A lone tryptophan stands out among the helices and loops that form this binding site on a putative acyl carrier protein from Leptospira. The binder is a nanobody. Every structure and outcome here is computed, and none comes from a binding measurement.

The target, possibly a single domain of the protein, is: MKCLEKTNLSIGTENGGRSLLITLFFIVFTVYEGWSKNRKIEKVFSGRMKLDAKSFYENYFKSLNIPEEVVIDIMEILEKYLDADLSRISDEDDFSKNLSFFWKFDSMADVEIILAIEDKFNIKIENNEALNTTKLKDLVILVWKKIQDKNDKNSNE

The starting nanobody is: QVQLVESGGGLAQAGGSLRLSCAASGRTSSIYAMAWFRQPPGKEREFVAAGKGLGWITYYADSVKGRFTISRDNAKNTVYLQMNSLKPEDTAVYYCAAADTRTRSGRIEFDYWGQGTQVTVSS

In silico complex, binder last:
């Protein structure tokens, strides 16, 4: 007999009054997590100017000869899966360091971001390439390199 | 096939520090996560620390949080375990492990293992 299974079922299947209380705690917890995430975003980005998409591109990536649309598409994917306004992000911000708090709110976002990028640009990112990438700048450079590698293979056919 | 080789184990005094290294070779392009496990004398192997995926997402066992740091060289297939404030209960064979599966469940299955390096902490 599996006592642990019965205990888990009891927690999850009790009367409507307890289900309402569990639902209420979930709503409060969700609001608290939203405040906690926003506080960390403000702490990290405090004192920075918001940039529109064109200014962001010109400040950080135009000199690298990376197409504007590639940069914008990556940023849209990041904002979607990190669920955050990144208009104050810098190319030197680091997802293993000052941005590592994002992973505490969604532990699967790293996989979803890579898959979305692969789907958007019809490219393949090797597992170790993703593993070795922590700064925003390096992610954009990696993606552009994979796009160029794909285009070069198609040209040589 | 991925090959993992640990180094840097040895004898330390309580309160001391050691740094373990794990070098990966072979089909390293497939590696998505690297981790440290340990097996204390007479006990089962237990998780210590891991790093995975985009942004080097790190996880630590509660017993080592704040004392141990998993890190890597950006240009290399090498992972490190910096062990500070060592305690006699940290005495174990330390194993490096690697995984090549992106998983959506948050559970990482480690298929590649090193042979281990002994860490002994005297009181």
């Amino acid at each position: 007999m599996k006592c642990l299974e019965k205990t888990n079922l009891s927690i999850g299947t009790e009367n409507g009054g307890r289900s309402l209380l569990i639902t209420l705690f979930f709503i409060v917890f969700t609001v608290y997590e939203g405040w906690s995430k926003n506080r960390k975003i403000e702490k990290v980005f405090s004192g920075r100017m918001k940039l529109d998409a064109k200014s962001f591109y010109e400040n950080y990536f135009k000199s690298l000869n990376i197409p504007e649309e590639v940069v914008i598409d990556i940023m849209e994917i990041l904002e979607k899966y990190l669920d955050a306004d990144l208009s104050r992000i810098s190319d030197e911000d680091d997802f293993s360091k000052n941005l590592s708090f994002f992973w505490k709110f969604d532990s699967m976002a790293d996989v979803e971001i890579i898959l979305a990028i692969e789907d958007k640009f019809n490219i393949k990112i090797e597992n170790n390439e993703a593993l070795n990438t922590t700064k925003l700048k390096d992610l954009v450079i990696l993606v552009w390199k994979k796009i160029q590698d794909k285009n070069d293979k198609n040209s040589n056919e | 096939q991925v090959q993992l080789v640990e180094s840097g184990g040895g004898l330390a005094q309580a309160g001391g520090s050691l740094r373990l290294s794990c070098a990966a070779s072979g089909r390293t392009s497939s590696i998505y996560a690297m981790a440290w496990f340990r097996q204390p004398p007479g006990k089962e192997r237990e998780f210590v620390a891991a790093g995975k995926g985009l942004g080097w997402i790190t996880y630590y066992a509660d017993s080592v949080k704040g004392r141990f740091t998993i890190s890597r060289d950006n240009a290399k297939n090498t992972v490190y375990l910096q062990m500070n404030s060592l305690k006699p209960e940290d005495t174990a064979v330390y194993y490096c492990a690697a995984a090549d599966t992106r998983t959506r469940s948050g559970r990482i299955e480690f298929d590649y293992w090193g042979q281990g390096t002994q860490v002994t902490v005297s009181s």

Residues are numbered sequentially along each chain, with no antibody numbering scheme. The binder's CDR1 loop lies along the target's Asn127 and Asn128, while CDR2 reaches that tryptophan, Trp103, along with Asp110 and a hydrophobic patch around Ile113. CDR3 meets the target near Met108, Val111 and Glu118. Each variant makes its swaps in the binder and is compared with the baseline, the best design so far.

Is the p.Gly55Ile variant predicted to be the better binder? No, it is predicted to be far worse, and the starting design remains the baseline. Gly55 in CDR2 forms backbone-to-backbone hydrogen bonds with the target's Ser96 and Thr133, whereas the variant finds no reliable pose. Such a close approach probably depends on glycine's small size or its freedom to bend the backbone.

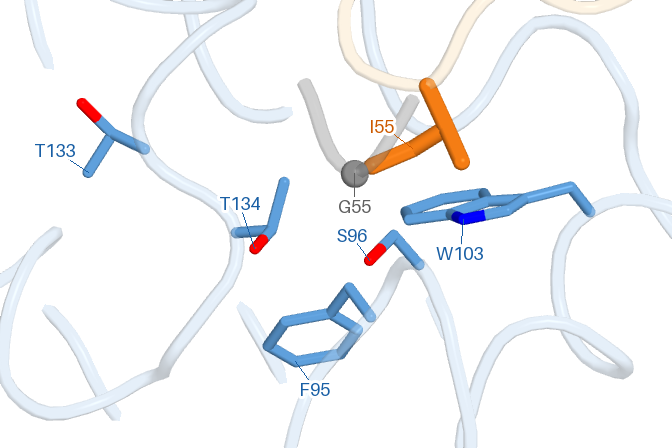
The p.Gly55Ile swap near the target's Ser96, Trp103 and Thr133, with the old side chain gray, the new one orange and target residues blue. Dashes in these pictures mark polar contacts in a single prediction; the description keeps to bonds found in a majority of the models.

Does p.Arg102Val leave binding intact? Yes, predicted binding improves, and this variant becomes the baseline. Arg102 in CDR3 rests against the target's Val111 and Asn127, forms a salt bridge with Glu118, and hydrogen-bonds to Asn127 and the Ile125 backbone. Valine only grazes Met108 and Val111. The pose also shifts, costing the binder's Asp100 its backbone hydrogen bond to Asn127 and its Arg104 the packing against Met108. These losses do not explain the gain, though a shorter side chain may let the other loops settle better.

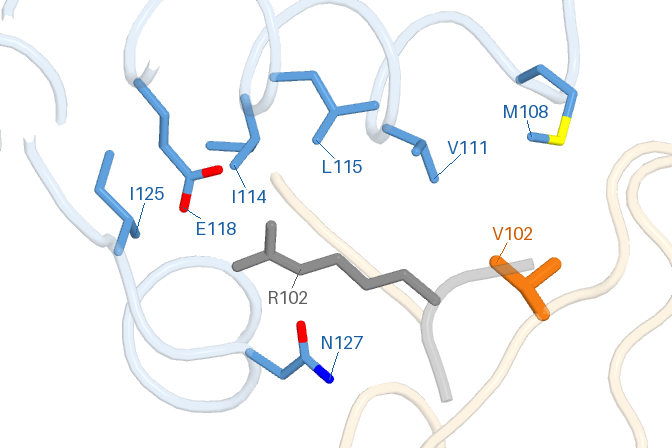
The p.Arg102Val swap among the target's Met108, Val111, Glu118, Ile125 and Asn127.

Which way does p.Ser29Ile + p.Lys52Leu shift affinity? Predicted affinity drops sharply, so both swaps are discarded. Ser29 in CDR1 lies against the target's Glu126 and pairs its backbone with Asn127 and Asn128. Lys52 in CDR2 forms a salt bridge with Asp110 and a hydrogen bond to the Ser107 backbone. The variant cannot be placed with confidence. Leucine can supply neither of lysine's polar bonds, a plausible cause, but the swaps are not tested separately.

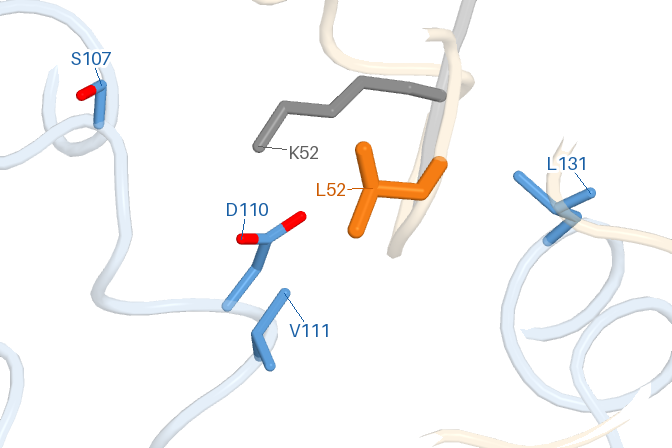
The p.Lys52Leu swap near the target's Ser107, Asp110, Val111 and Leu131.

A colleague thinks p.Ile31Val + p.Gly51Gln binds more poorly than the baseline; do the predictions agree? Yes, by a wide margin, and the baseline stands. Ile31 in CDR1 bonds backbone to backbone with the target's Asn128, and Gly51 in CDR2 just brushes Leu131. No dependable pose emerges after the swaps. Valine might loosen the packing of CDR1, or glutamine might crowd CDR2, and neither can be singled out.

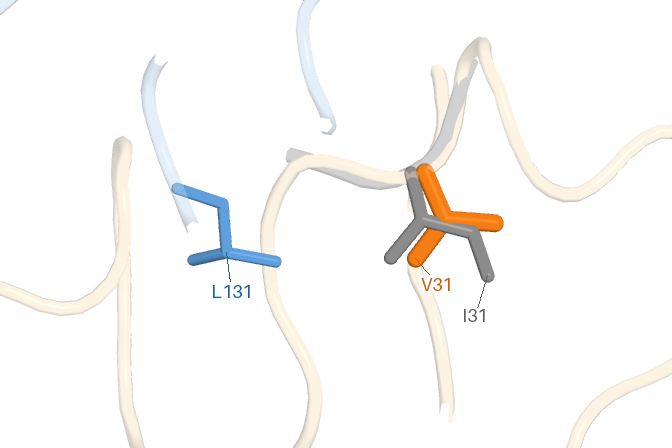
The p.Ile31Val swap near the target's Leu131, with the variant laid onto the earlier design's pose.

Is p.Gly53Trp expected to give a better binder? No, it is predicted to be much worse and is set aside. Gly53 in CDR2 makes only slight contact with the target's Asp110, Ala130 and Leu131, yet with tryptophan there the binder has no settled position. Light contact need not mean spare room: this spot may have no space for a side chain.

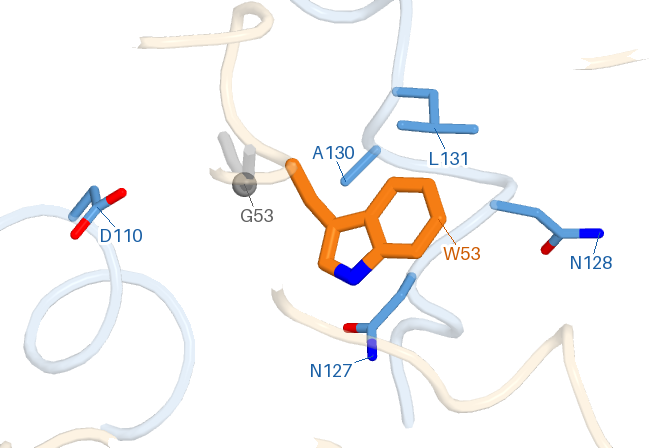
The p.Gly53Trp swap near the target's Asp110, Asn127, Ala130 and Leu131.

Does binding hold up under p.Ser29Gly + p.Ser105Tyr? No, predicted binding is impaired, and the baseline is kept. The binder's Gly29 retains the backbone hydrogen bonds to the target's Asn127 and Asn128 but loses serine's packing against Glu126. Position 105 in CDR3 has no lasting target contact as either serine or tyrosine. The lost packing or a floppier CDR1 could be responsible, although an indirect effect of the tyrosine remains possible.

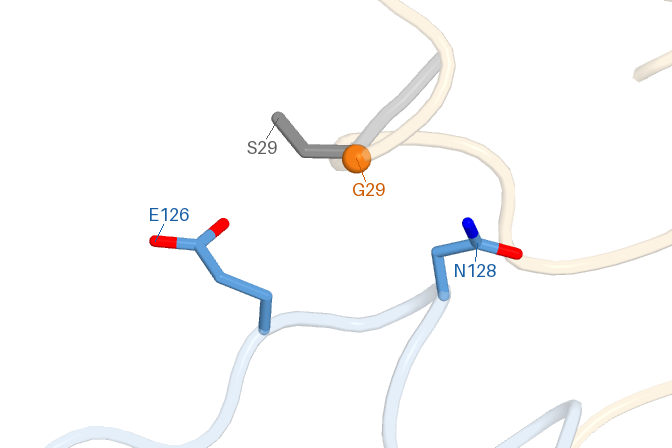
The p.Ser29Gly swap beside the target's Glu126 and Asn128.

In which direction does p.Gly53Val move affinity? It is computed to fall steeply, leaving the baseline unchanged. The binder's glycine skims the target's Asp110, Ala130 and Leu131, while the valine variant yields no trustworthy pose. Valine is much smaller than tryptophan, so the difficulty seems to extend beyond very bulky residues.

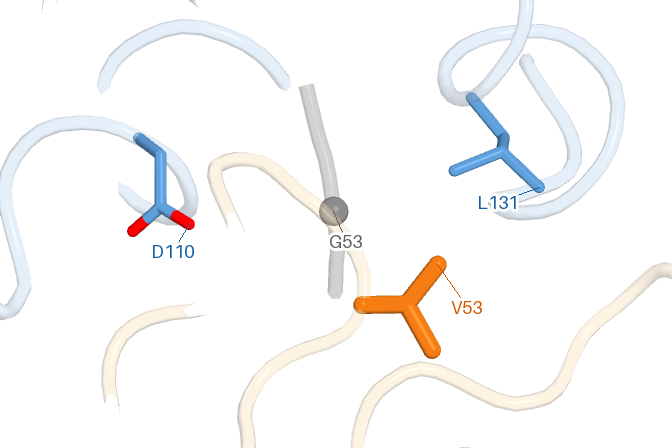
The p.Gly53Val swap near the target's Asp110 and Leu131.

Would a colleague be justified in expecting p.Gly55Ser + p.Asp100Glu to bind more poorly? Yes, predicted binding is far weaker, and neither swap is kept. In the baseline, the binder's Gly55 holds the backbones of the target's Ser96 and Thr133, and its Asp100 only just reaches Asn127. The variant's placement is uncertain. Given the isoleucine result, serine at 55 is the likelier culprit, though the longer glutamate may contribute.

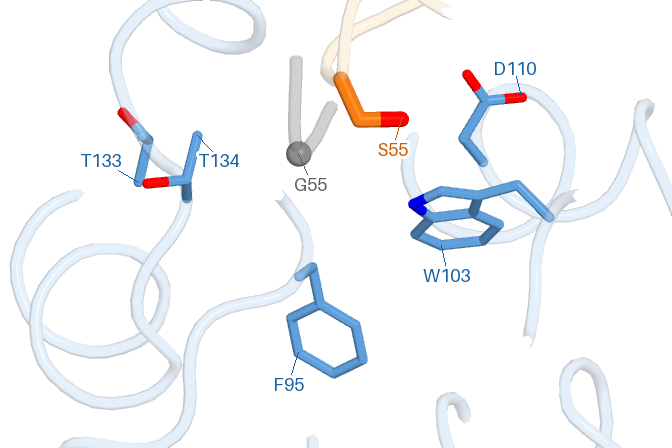
The p.Gly55Ser swap near the target's Phe95, Trp103 and Thr133.

Is the p.Leu54Phe + p.Gly55Asn variant predicted to outdo the baseline? No, it comes out far worse and is dropped. Leu54 in CDR2 nestles against the target's Asp110, Ile113, Ile114, Thr133 and Leu139, right beside the backbone bonds that Gly55 makes to Ser96 and Thr133. With both replaced, no convincing pose is found. Losing the glycine could be enough, so this variant says little about phenylalanine.

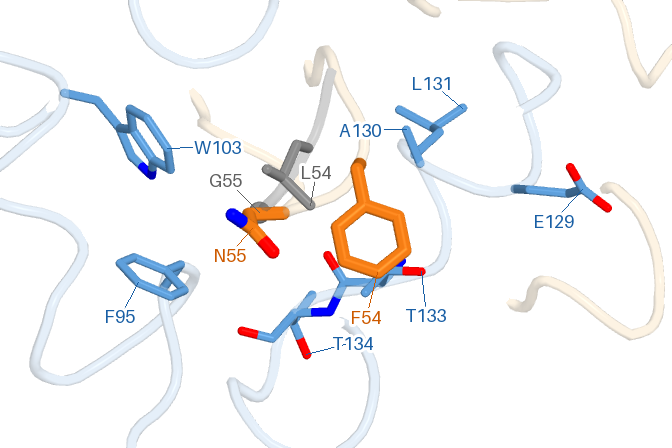
The p.Leu54Phe + p.Gly55Asn swaps near the target's Phe95, Trp103 and Thr133, with the variant laid onto the earlier design's pose.

Does p.Tyr32Val preserve binding? No, modelled binding suffers badly, and tyrosine stays. Tyr32 in CDR1 hydrogen-bonds to the target's Asp110 and leans on Val111 and Asn127. The valine variant has no well-defined pose. Valine lacks both the hydroxyl and the ring that carries it to the aspartate, so the lost bond, the lost packing or both may matter.

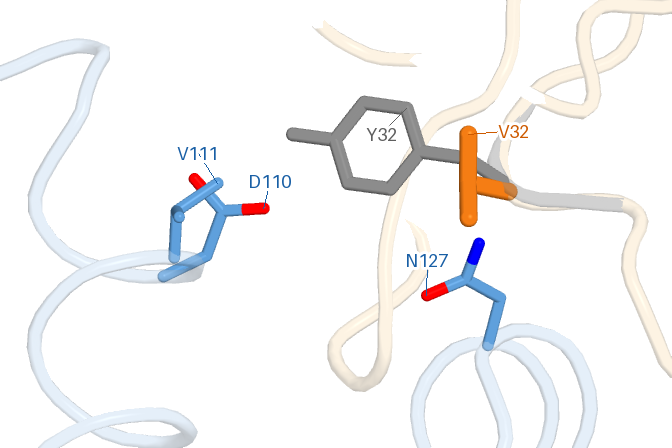
The p.Tyr32Val swap near the target's Asp110, Val111 and Asn127, with the variant laid onto the earlier design's pose.

Does p.Gly53Ala send affinity up or down? Predicted affinity goes a long way down, so the baseline holds. Adding only a methyl group, where the binder's glycine lightly meets the target's Asp110, Ala130 and Leu131, leaves no credible pose. Either the fit is extremely close or the loop needs a backbone shape that favors glycine.

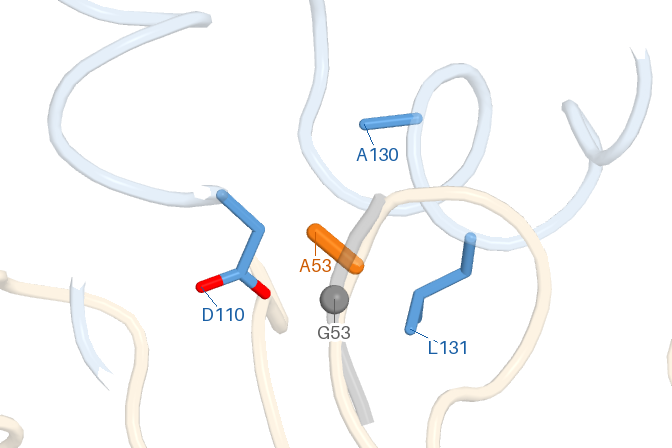
The p.Gly53Ala swap near the target's Asp110, Ala130 and Leu131.

A colleague suspects that p.Tyr32Phe weakens binding; is that what is predicted? Yes, and severely, so the swap is not adopted. Phenylalanine keeps a ring that could lie against the target's Val111 and Asn127, but it cannot make tyrosine's hydrogen bond to Asp110, and the variant fails to dock convincingly. Together with the valine result, this suggests that the hydroxyl is crucial.

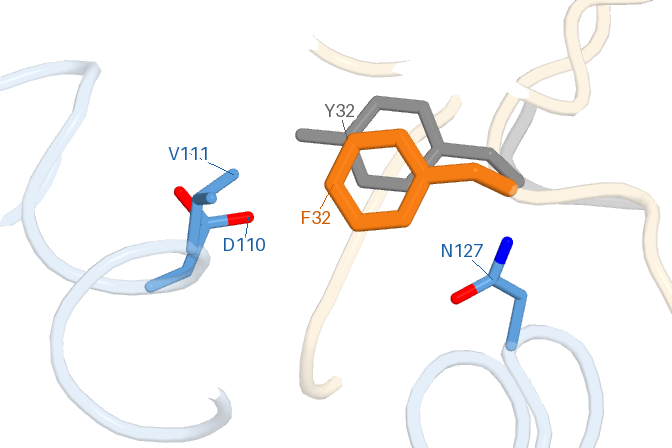
The p.Tyr32Phe swap near the target's Asp110, Val111 and Asn127.

Is p.Leu54Phe by itself predicted to make a better binder? Yes, and it becomes the new baseline. The binder's Phe54 keeps leucine's contacts with the target's Asp110, Ile113, Ile114, Thr133 and Leu139, and also reaches Phe95, Trp103 and Ala130. The larger ring probably fills this mostly hydrophobic pocket more completely and gains aromatic neighbors. The result also points to p.Gly55Asn as the damaging swap in the earlier pair.

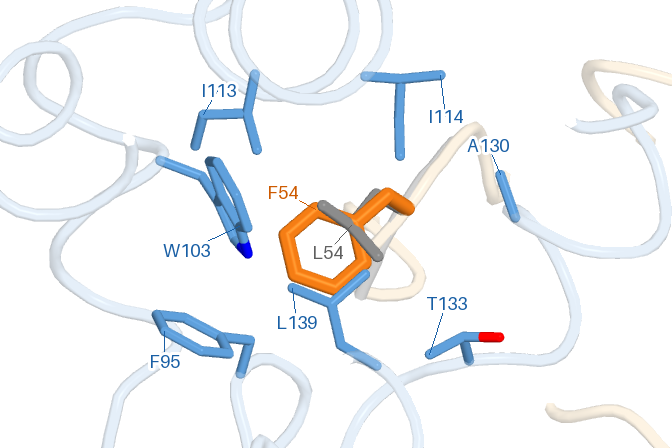
The p.Leu54Phe swap among the target's Phe95, Trp103, Ile113, Ile114 and Leu139.

Does p.Thr58Lys + p.Thr101Ser leave binding intact? Yes, predicted binding improves, and both swaps join the baseline. Thr58 in CDR2 has no consistent contact with the target, whereas the longer lysine hydrogen-bonds to the backbone of its Ser96. Position 101 in CDR3 makes no persistent contact before or after. The new bond is a plausible source of the gain, but the pair does not isolate it.

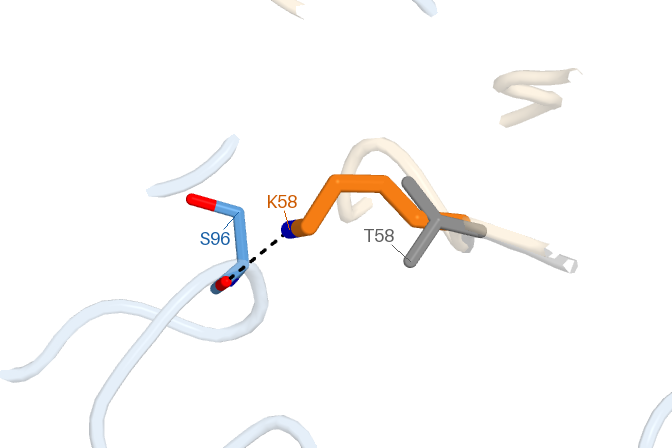
The p.Thr58Lys swap beside the target's Ser96.

Which way does affinity go with p.Gly53Lys? It is expected to drop greatly, and the baseline is unchanged. The binder's Gly53 sits close to the target's Asp110, Ala130 and Leu131, so a lysine might in principle pair with the aspartate, but no reliable pose results. As with tryptophan, valine and alanine, the likely problem is having a side chain here at all.

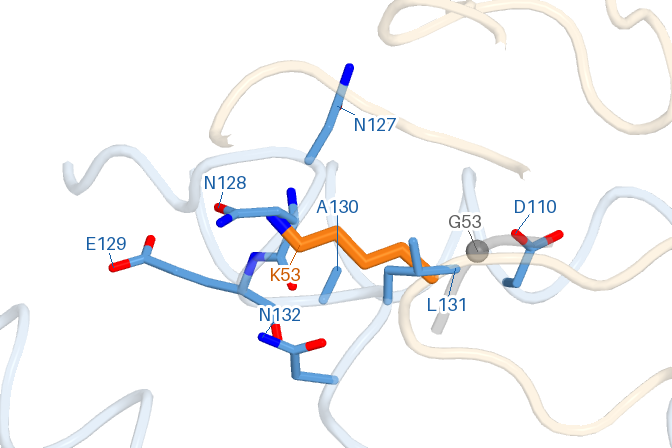
The p.Gly53Lys swap near the target's Asp110, Ala130 and Leu131, with the variant laid onto the earlier design's pose.

Is a colleague's hunch that p.Lys58Phe binds more poorly borne out? Yes, predicted binding is weaker, and lysine stays. The binder's Phe58 rests against the target's Ser100 but gives up the hydrogen bond to the Ser96 backbone. This polar spot seems better served by a long hydrogen-bond donor than by a nonpolar ring.

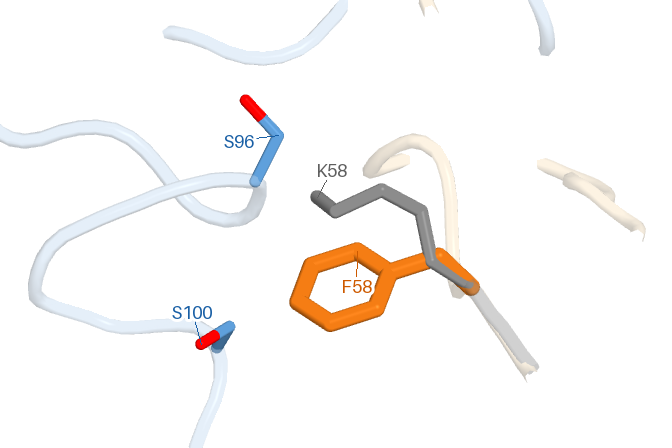
The p.Lys58Phe swap near the target's Ser96 and Ser100.

The best design overall carries p.Leu54Phe + p.Thr58Lys + p.Thr101Ser + p.Arg102Val. It is predicted to bind far better than the starting nanobody, with a confidently modelled interface.

Its sequence is: QVQLVESGGGLAQAGGSLRLSCAASGRTSSIYAMAWFRQPPGKEREFVAAGKGFGWIKYYADSVKGRFTISRDNAKNTVYLQMNSLKPEDTAVYYCAAADSVTRSGRIEFDYWGQGTQVTVSS

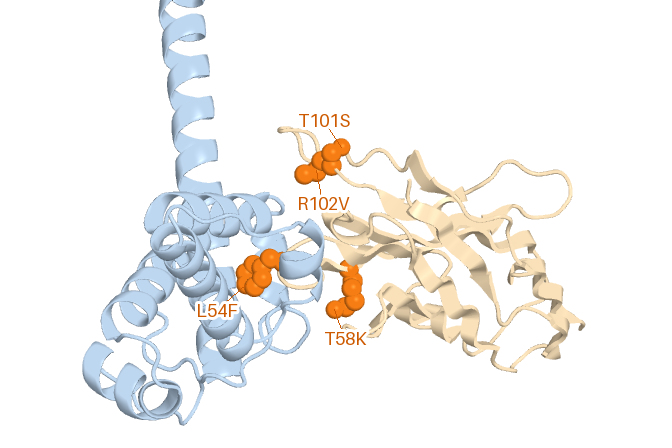
The whole final complex, with the target pale blue, the binder pale orange and the side chains that differ from the start as orange spheres.

The predictions favor a binder anchored by CDR2. An aromatic Phe54 fills the target's pocket around Phe95, Trp103, Ile113 and Leu139, flanked by glycines at 53 and 55, with Gly55 bonding to the backbones of Ser96 and Thr133. The target's Asp110 appears to want polar partners, supplied by the hydroxyl of Tyr32 and probably the charge of Lys52. At binder position 58, a lysine that reaches the target's Ser96 is preferred to phenylalanine.

Around this core, binder residues 29 to 31 hold the target's Asn127 and Asn128 through backbone bonds, and the binder's Asp100 bonds to Asn127 again in the final model. The binder's Trp56 and Ile57 cover the target's Leu131 and Trp103, and framework residues Arg72 and Asn74 engage its Asn132, although no variant tests these binder positions. In CDR3, a compact valine at 102 is favored over arginine despite the lost salt bridge. Above all, the predictions advise against adding a side chain at binder position 53 or 55, or removing the hydroxyl at 32.